Fitting a helical minibinder to a Nocardia seriolae kinase

A binder that covers a greasy patch must also accommodate the charged side chains around it, since burying a charge without a partner is costly. This site, on a non-specific serine/threonine protein kinase from Nocardia seriolae, posed that problem: a helical surface rich in leucine and alanine, bordered by arginine, lysine, histidine and glutamate.

Target sequence: MTTMWMDRLESVHRPRELLKARRLLIACLAATGRTDAAKSLLATVTAQCAEYGSIRYILDGGPHVVATLAALHADQQSGHWRPEWPDVPAAFLQSLVDAHTI

The starting binder was a 90-residue miniprotein: SIFSEQAERDLIALGRALIPLFEKIRNMNLSEETRREHERIARQAEEVIREYLFAKQAEEKGREPPPSYEDYVERIKEMYDRIMRLLRQR

Modelled complex:
Amino acid sequence: MTTMWMDRLESVHRPRELLKARRLLIACLAATGRTDAAKSLLATVTAQCAEYGSIRYILDGGPHVVATLAALHADQQSGHWRPEWPDVPAAFLQSLVDAHTI
Amino acid sequence: SIFSEQAERDLIALGRALIPLFEKIRNMNLSEETRREHERIARQAEEVIREYLFAKQAEEKGREPPPSYEDYVERIKEMYDRIMRLLRQR
């Protein structure tokens, strides 16, 4: 659950170019078939976003980022989470998927 | 500076413009030579974006900045030109 207070903190700590660059890298990896690398980077970014409760960071990343997110969610649901990936709370990852589709 | 900020915006915009071109070429039936060149361009674009990300993180932490963000822009422009040449070979 993202509160208005957490959204406000995300807004204050959002370095615009750094955020955009990280999302761009994920999109580039996904678009060029580097799916495992894209998922690894997105897992790290998503785990960090879960600590701050920030969802717009990921959902605003465009279709390749969203597709990678869906793939990560599928991996979590099916038990195929790679051991080197940081844990992402299931409720948080589900909330990101739900916010995009609804 | 205003010129440095514009270079960063240009880098992000050009990088975003590359994404659909990479996808388009990846989905085509390519000769092995063209496929290898596409992969080289993709790797070089990834490298430029990673270098920019590292440089920006260092700058925001008060470390010495890179010489010029315009250099990253020029590298991305070269990759854009190379990918466009591959598309025009059709």

All structures and affinity changes described here were computed, and none was tested experimentally. Each step introduced mutations into the parent sequence, meaning the best binder up to that point, and was compared with it.

Step 1 combined R to K at position 26 with E to R at position 60. Predicted affinity decreased. In the parent sequence, R26 on the first helix rested against target T32 and G33, while E60 on the second grazed target L18. The variant could not be placed reliably, so neither mutation could be singled out, and both were dropped.

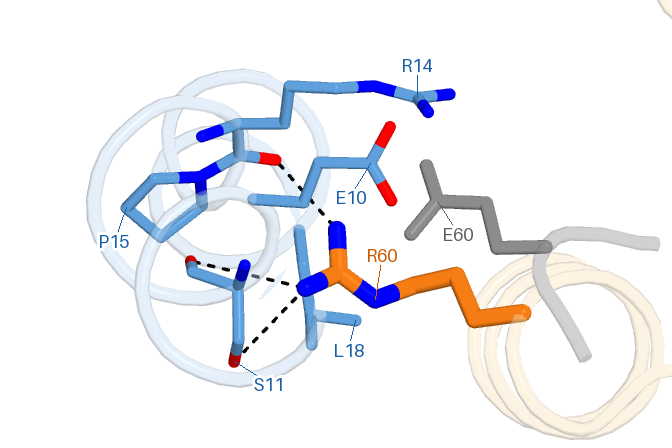
E to R at position 60 near target R14, P15 and L18, with the old side chain gray, the new one orange and target residues blue. Throughout, dashed lines are the polar contacts of just the one model drawn; some don't hold up in repeat predictions, and the text doesn't count them.

Step 2 changed Q to E at position 57, and predicted affinity increased. Q57, on the second helix, had leaned on target L18, whereas E57 formed a salt bridge with target R22. Glutamate is about the size of glutamine, so the gain probably came from offering the arginine an opposite charge. This variant became the parent sequence.

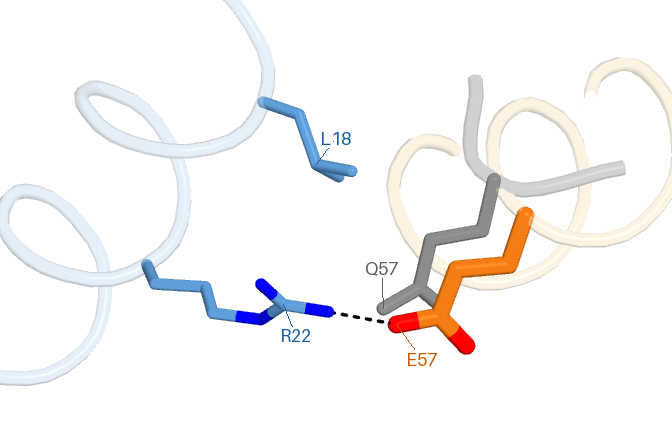
Q to E at position 57, with target L18 and R22.

Step 3 paired H to L at position 38 with E to M at position 46, leaving predicted affinity about the same. H38 had skimmed target T32, and L38 made no lasting contact. E46, in the middle of the second helix, had lain against target L25 and L29 and paired with target R34. M46 gave up the salt bridge but packed against target C28, L29, T32 and R34, perhaps compensating with nonpolar contact. Neither mutation was kept.

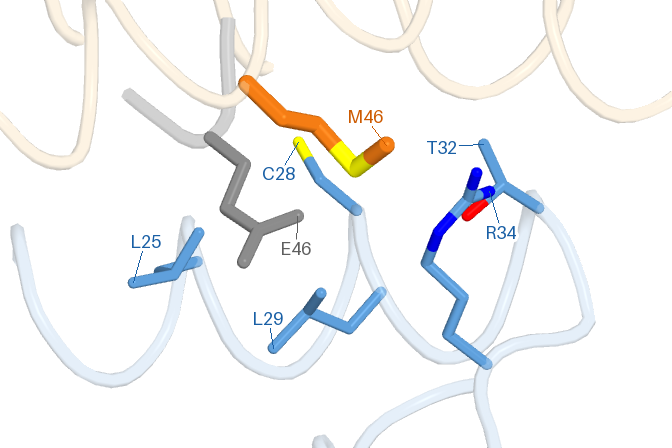
E to M at position 46, with target L25, C28, L29, T32 and R34.

Step 4 introduced I to A at position 19 and E to Q at position 60. Predicted affinity fell sharply, and no dependable pose emerged. I19, on the first helix, had nestled among target L24, A27, C28 and H64, while E60 had touched target P15. Alanine would leave much of the isoleucine's space empty, a plausible cause, although the paired change prevented a firm assignment. The variant was discarded.

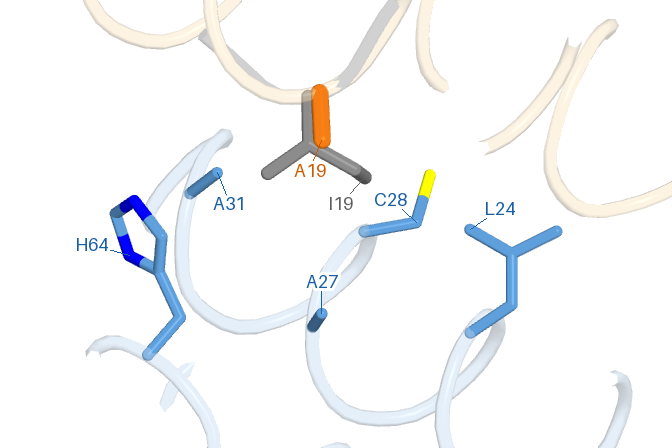
I to A at position 19, laid onto the earlier design's pose, with target L24, A27, C28, A31 and H64.

Step 5, E to I at position 8, brought a large decrease in predicted affinity. E8, early in the first helix, had only brushed target E17, and I8 packed against it. Elsewhere, binder Y52 lost contact with target A21, and binder K56 came near the like charge of target R14. These shifts may have mattered more than the local contact, which did not explain the loss. The parent sequence stayed.

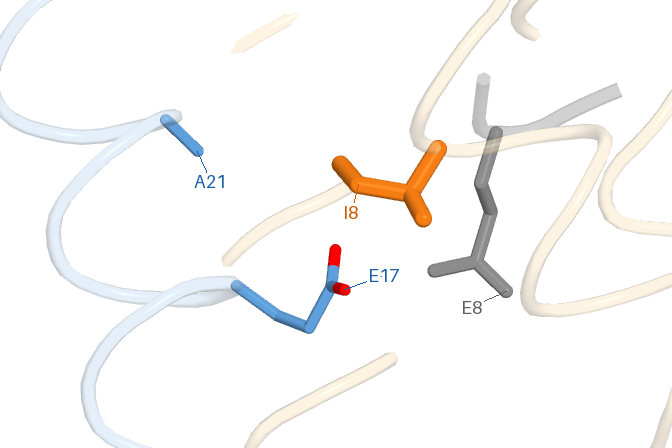
E to I at position 8, with target E17 and A21.

Step 6 changed E to A at position 46. Predicted affinity dropped steeply, and the complex could not be modelled with confidence. Alanine can neither pair with target R34 nor reach as far toward target L25 and L29. Since methionine had been tolerated in step 3, this position seemed to need a long side chain more than a charge. E46 was retained.

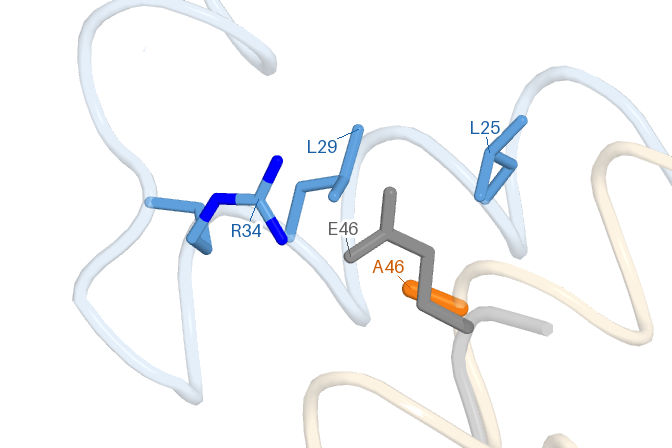
E to A at position 46, with target L25, L29 and R34.

Step 7 joined F to L at position 22 with K to L at position 56, and predicted affinity rose. On the first helix, F22 had touched target C28 and T32, while L22 kept only T32. On the second, K56 had met target P15 and L18, while L56 lay against E17 and L18. Leucine plausibly suited its nonpolar neighbour and removed a positive charge from the vicinity of target R14. Binder E8 also gained a salt bridge to target K20, and binder R43 a hydrogen bond to target T32. Both mutations were carried forward, with their separate contributions unknown.

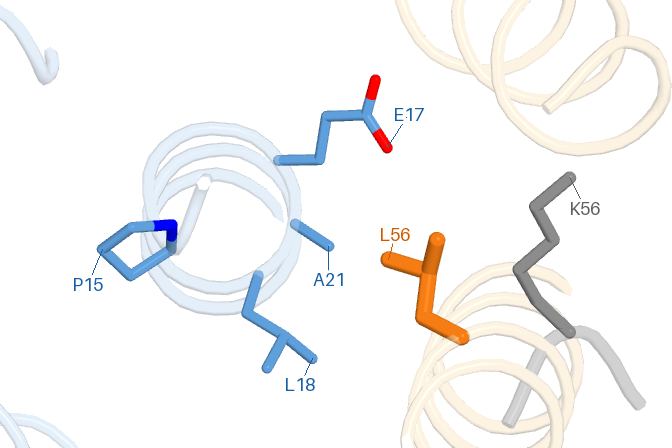
K to L at position 56, with target P15, E17, L18 and A21.

In step 8, L to F at position 11 increased predicted affinity. Both side chains packed from the first helix onto target L24, but the broader aromatic ring may have covered it better. Meanwhile, binder E8 switched its salt bridge from target K20 to R14, binder E57 settled against target L18, and binder R43 lost its contacts with target T32 and R34. F11 joined the parent sequence.

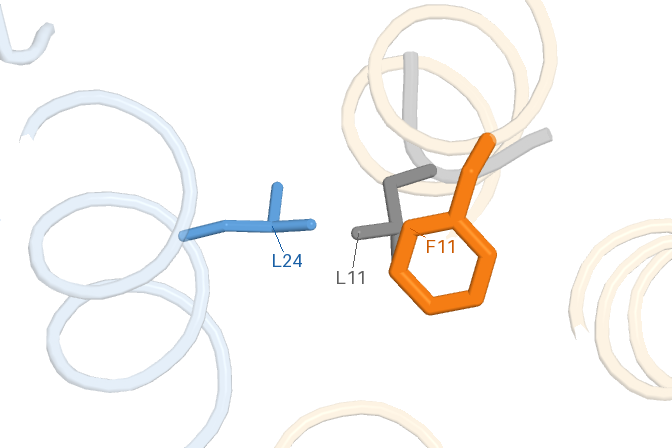
L to F at position 11, with target L24.

Step 9 changed R to I at position 16, with little effect on predicted affinity. Both residues merely grazed target L24 from the first helix, suggesting that the position was too peripheral for a hydrophobic side chain to help. R16 stayed.

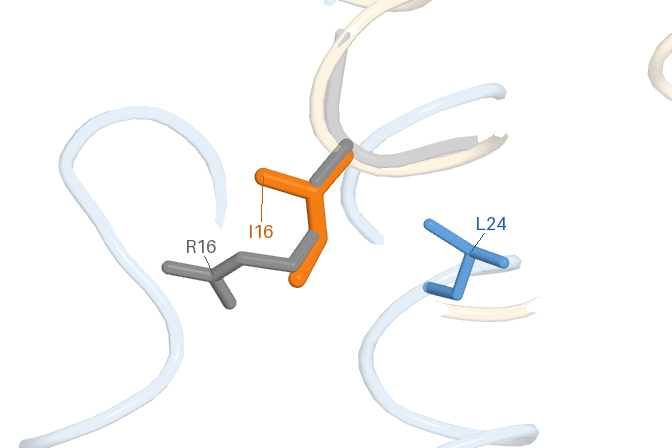
R to I at position 16, with target L24.

Step 10 tried H to Y at position 38, and predicted affinity held level. H38 had no persistent target contact in this parent sequence, and the larger tyrosine only just reached target A31 and T32, probably burying little surface. It was not adopted.

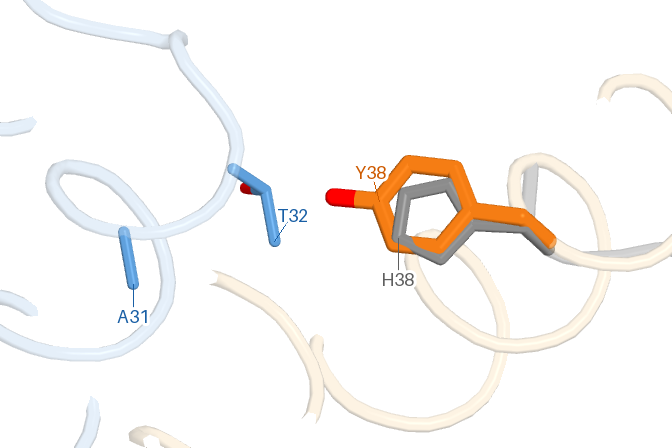
H to Y at position 38, with target A31 and T32.

Step 11 combined F to E at position 3 with E to I at position 8. Predicted affinity was essentially unchanged. Neither residue at position 3 engaged the target steadily. E8 had paired with target R14 while sitting near the like charge of target E17. I8 packed against both, and binder E5 took over the salt bridge. That rescue, or the altered parent sequence, might explain the contrast with step 5. Both mutations were set aside.

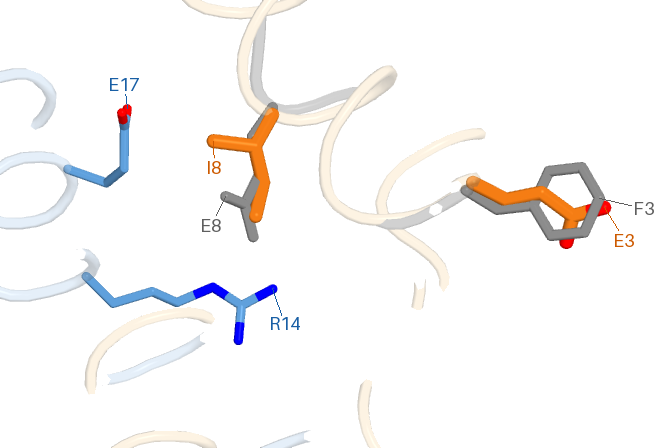
E to I at position 8 and F to E at position 3, with target R14 and E17.

Step 12 made the mutations I to L at position 12 and H to Y at position 38, and predicted affinity remained similar. L12 rested on target K20 as I12 had, consistent with their matching size, and Y38 again skimmed target A31 and T32. Binder R43 regained its contacts, but binder L53 lost target A21 and L56 lost target E17. The parent sequence was retained.

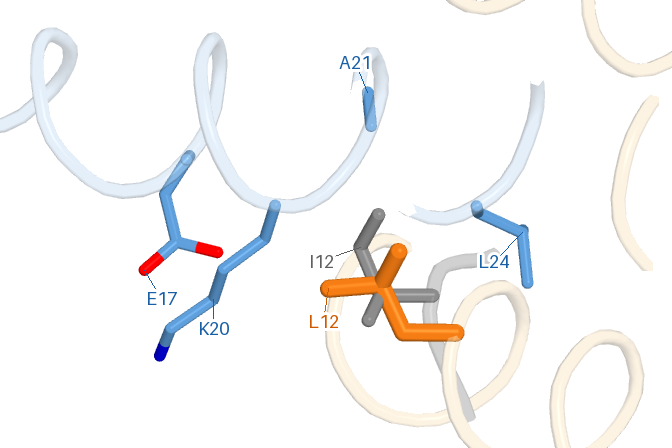
I to L at position 12, with target E17, K20, A21 and L24.

Step 13, E to S at position 60, made no clear difference to predicted affinity. E60 had hydrogen-bonded to H13 in a target loop and packed against H13 and L18. The shorter serine kept only the packing on H13, suggesting that the hydrogen bond contributed little. Serine was not kept.

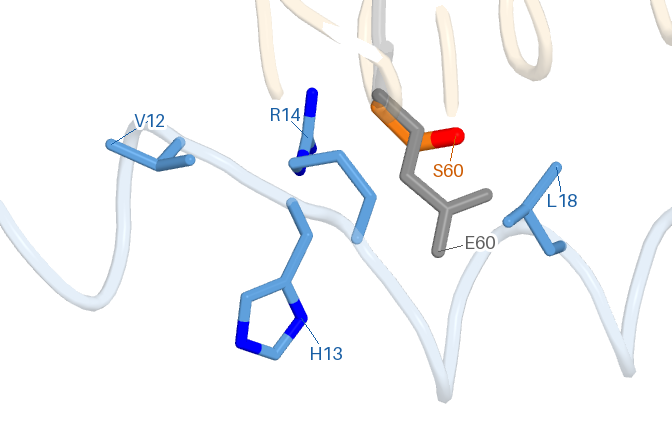
E to S at position 60, with target V12, H13, R14 and L18.

Step 14 changed E to I at position 60, and predicted affinity stayed comparable. Isoleucine cannot hydrogen-bond through its side chain, and it left target H13 to lie against R14 and L18. This exchange of polar for nonpolar contact offered no evident advantage, so E60 remained.

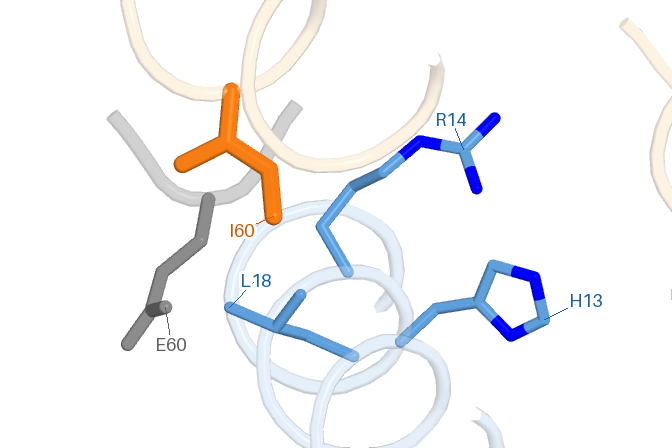
E to I at position 60, with target H13, R14 and L18.

With E to Q at position 60 in step 15, predicted affinity was about equal to that of the parent sequence. Q60 kept target L18 but lost H13, and was not adopted. Its tolerance here pointed toward the alanine at position 19 as the likelier cause of the loss in step 4, though the parent sequences differed.

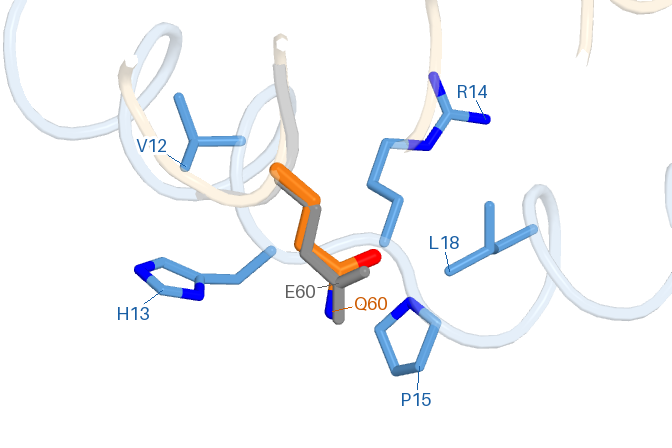
E to Q at position 60, with target H13, R14, P15 and L18.

Step 16 changed E to Q at position 59 without appreciably moving predicted affinity. On the second helix, the salt bridge from E59 to target R14 became a hydrogen bond from Q59. A neutral polar partner apparently sufficed, perhaps because binder E8 also offered that arginine a negative charge. E59 was retained.

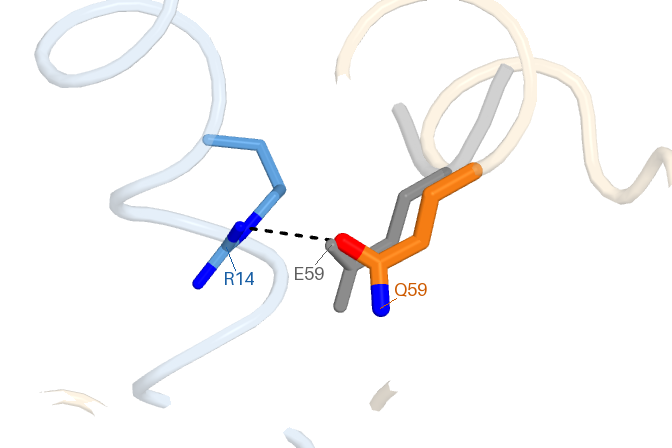
E to Q at position 59, with target R14.

Step 17 changed S to T at position 4, and predicted affinity showed no real change. S4, near the start of the first helix, had brushed target R14, while T4 made no consistent contact. Little seemed to depend on this position, and S4 stayed.

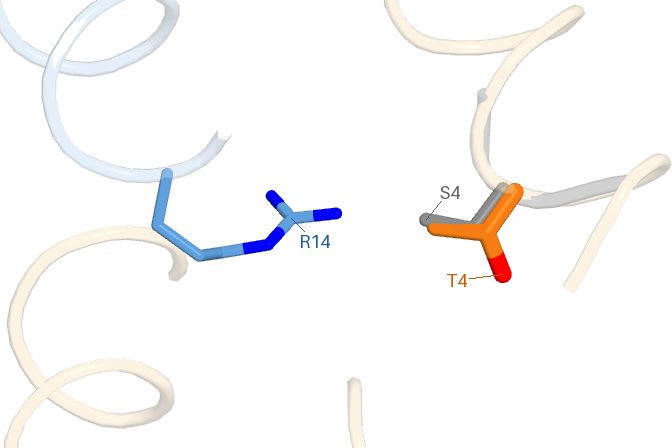
S to T at position 4, with target R14.

The best design overall came from step 8 and carried L to F at position 11, F to L at position 22, K to L at position 56 and Q to E at position 57. Its predicted affinity was far higher than that of the starting binder, and its interface was modelled with confidence.

Final sequence: SIFSEQAERDFIALGRALIPLLEKIRNMNLSEETRREHERIARQAEEVIREYLFALEAEEKGREPPPSYEDYVERIKEMYDRIMRLLRQR

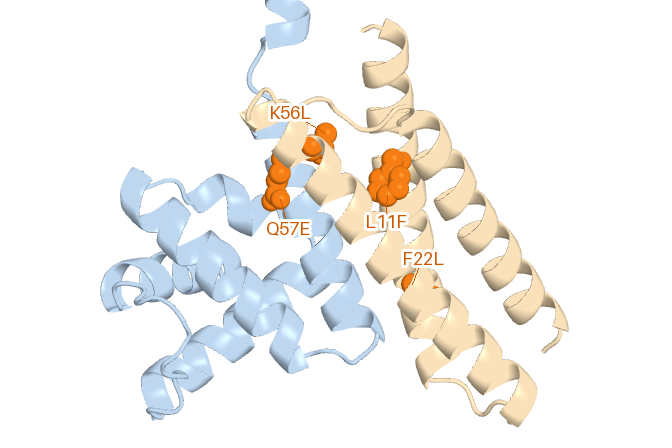
The final complex, with the target pale blue, the binder pale orange and side chains that differ from the start shown as orange spheres.

The predictions favored a well-filled hydrophobic centre, with binder F11 on target L24 and I19 against target L24, A27 and C28. Binder I49, Y52 and L53 extended that surface toward target L25 and A21, although they were never mutated. Leucines at positions 22 and 56, facing target T32 and L18 respectively, were favored as a pair. At the border, the predictions favored glutamate at position 57 opposite target R22, and a long side chain, glutamate or methionine, at position 46 beside target L29 and R34.

They argued against alanine at position 46 and probably at position 19, and against combining lysine at 26 with arginine at 60. Isoleucine at position 8 was risky, being tolerated only in a variant where another glutamate paired with target R14. The mutations tried at positions 3, 4, 12, 16, 38, 59 and 60 brought no predicted gain, so extra hydrophobic bulk at the fringe offered less than a good fit in the centre and a well-placed charge beside it.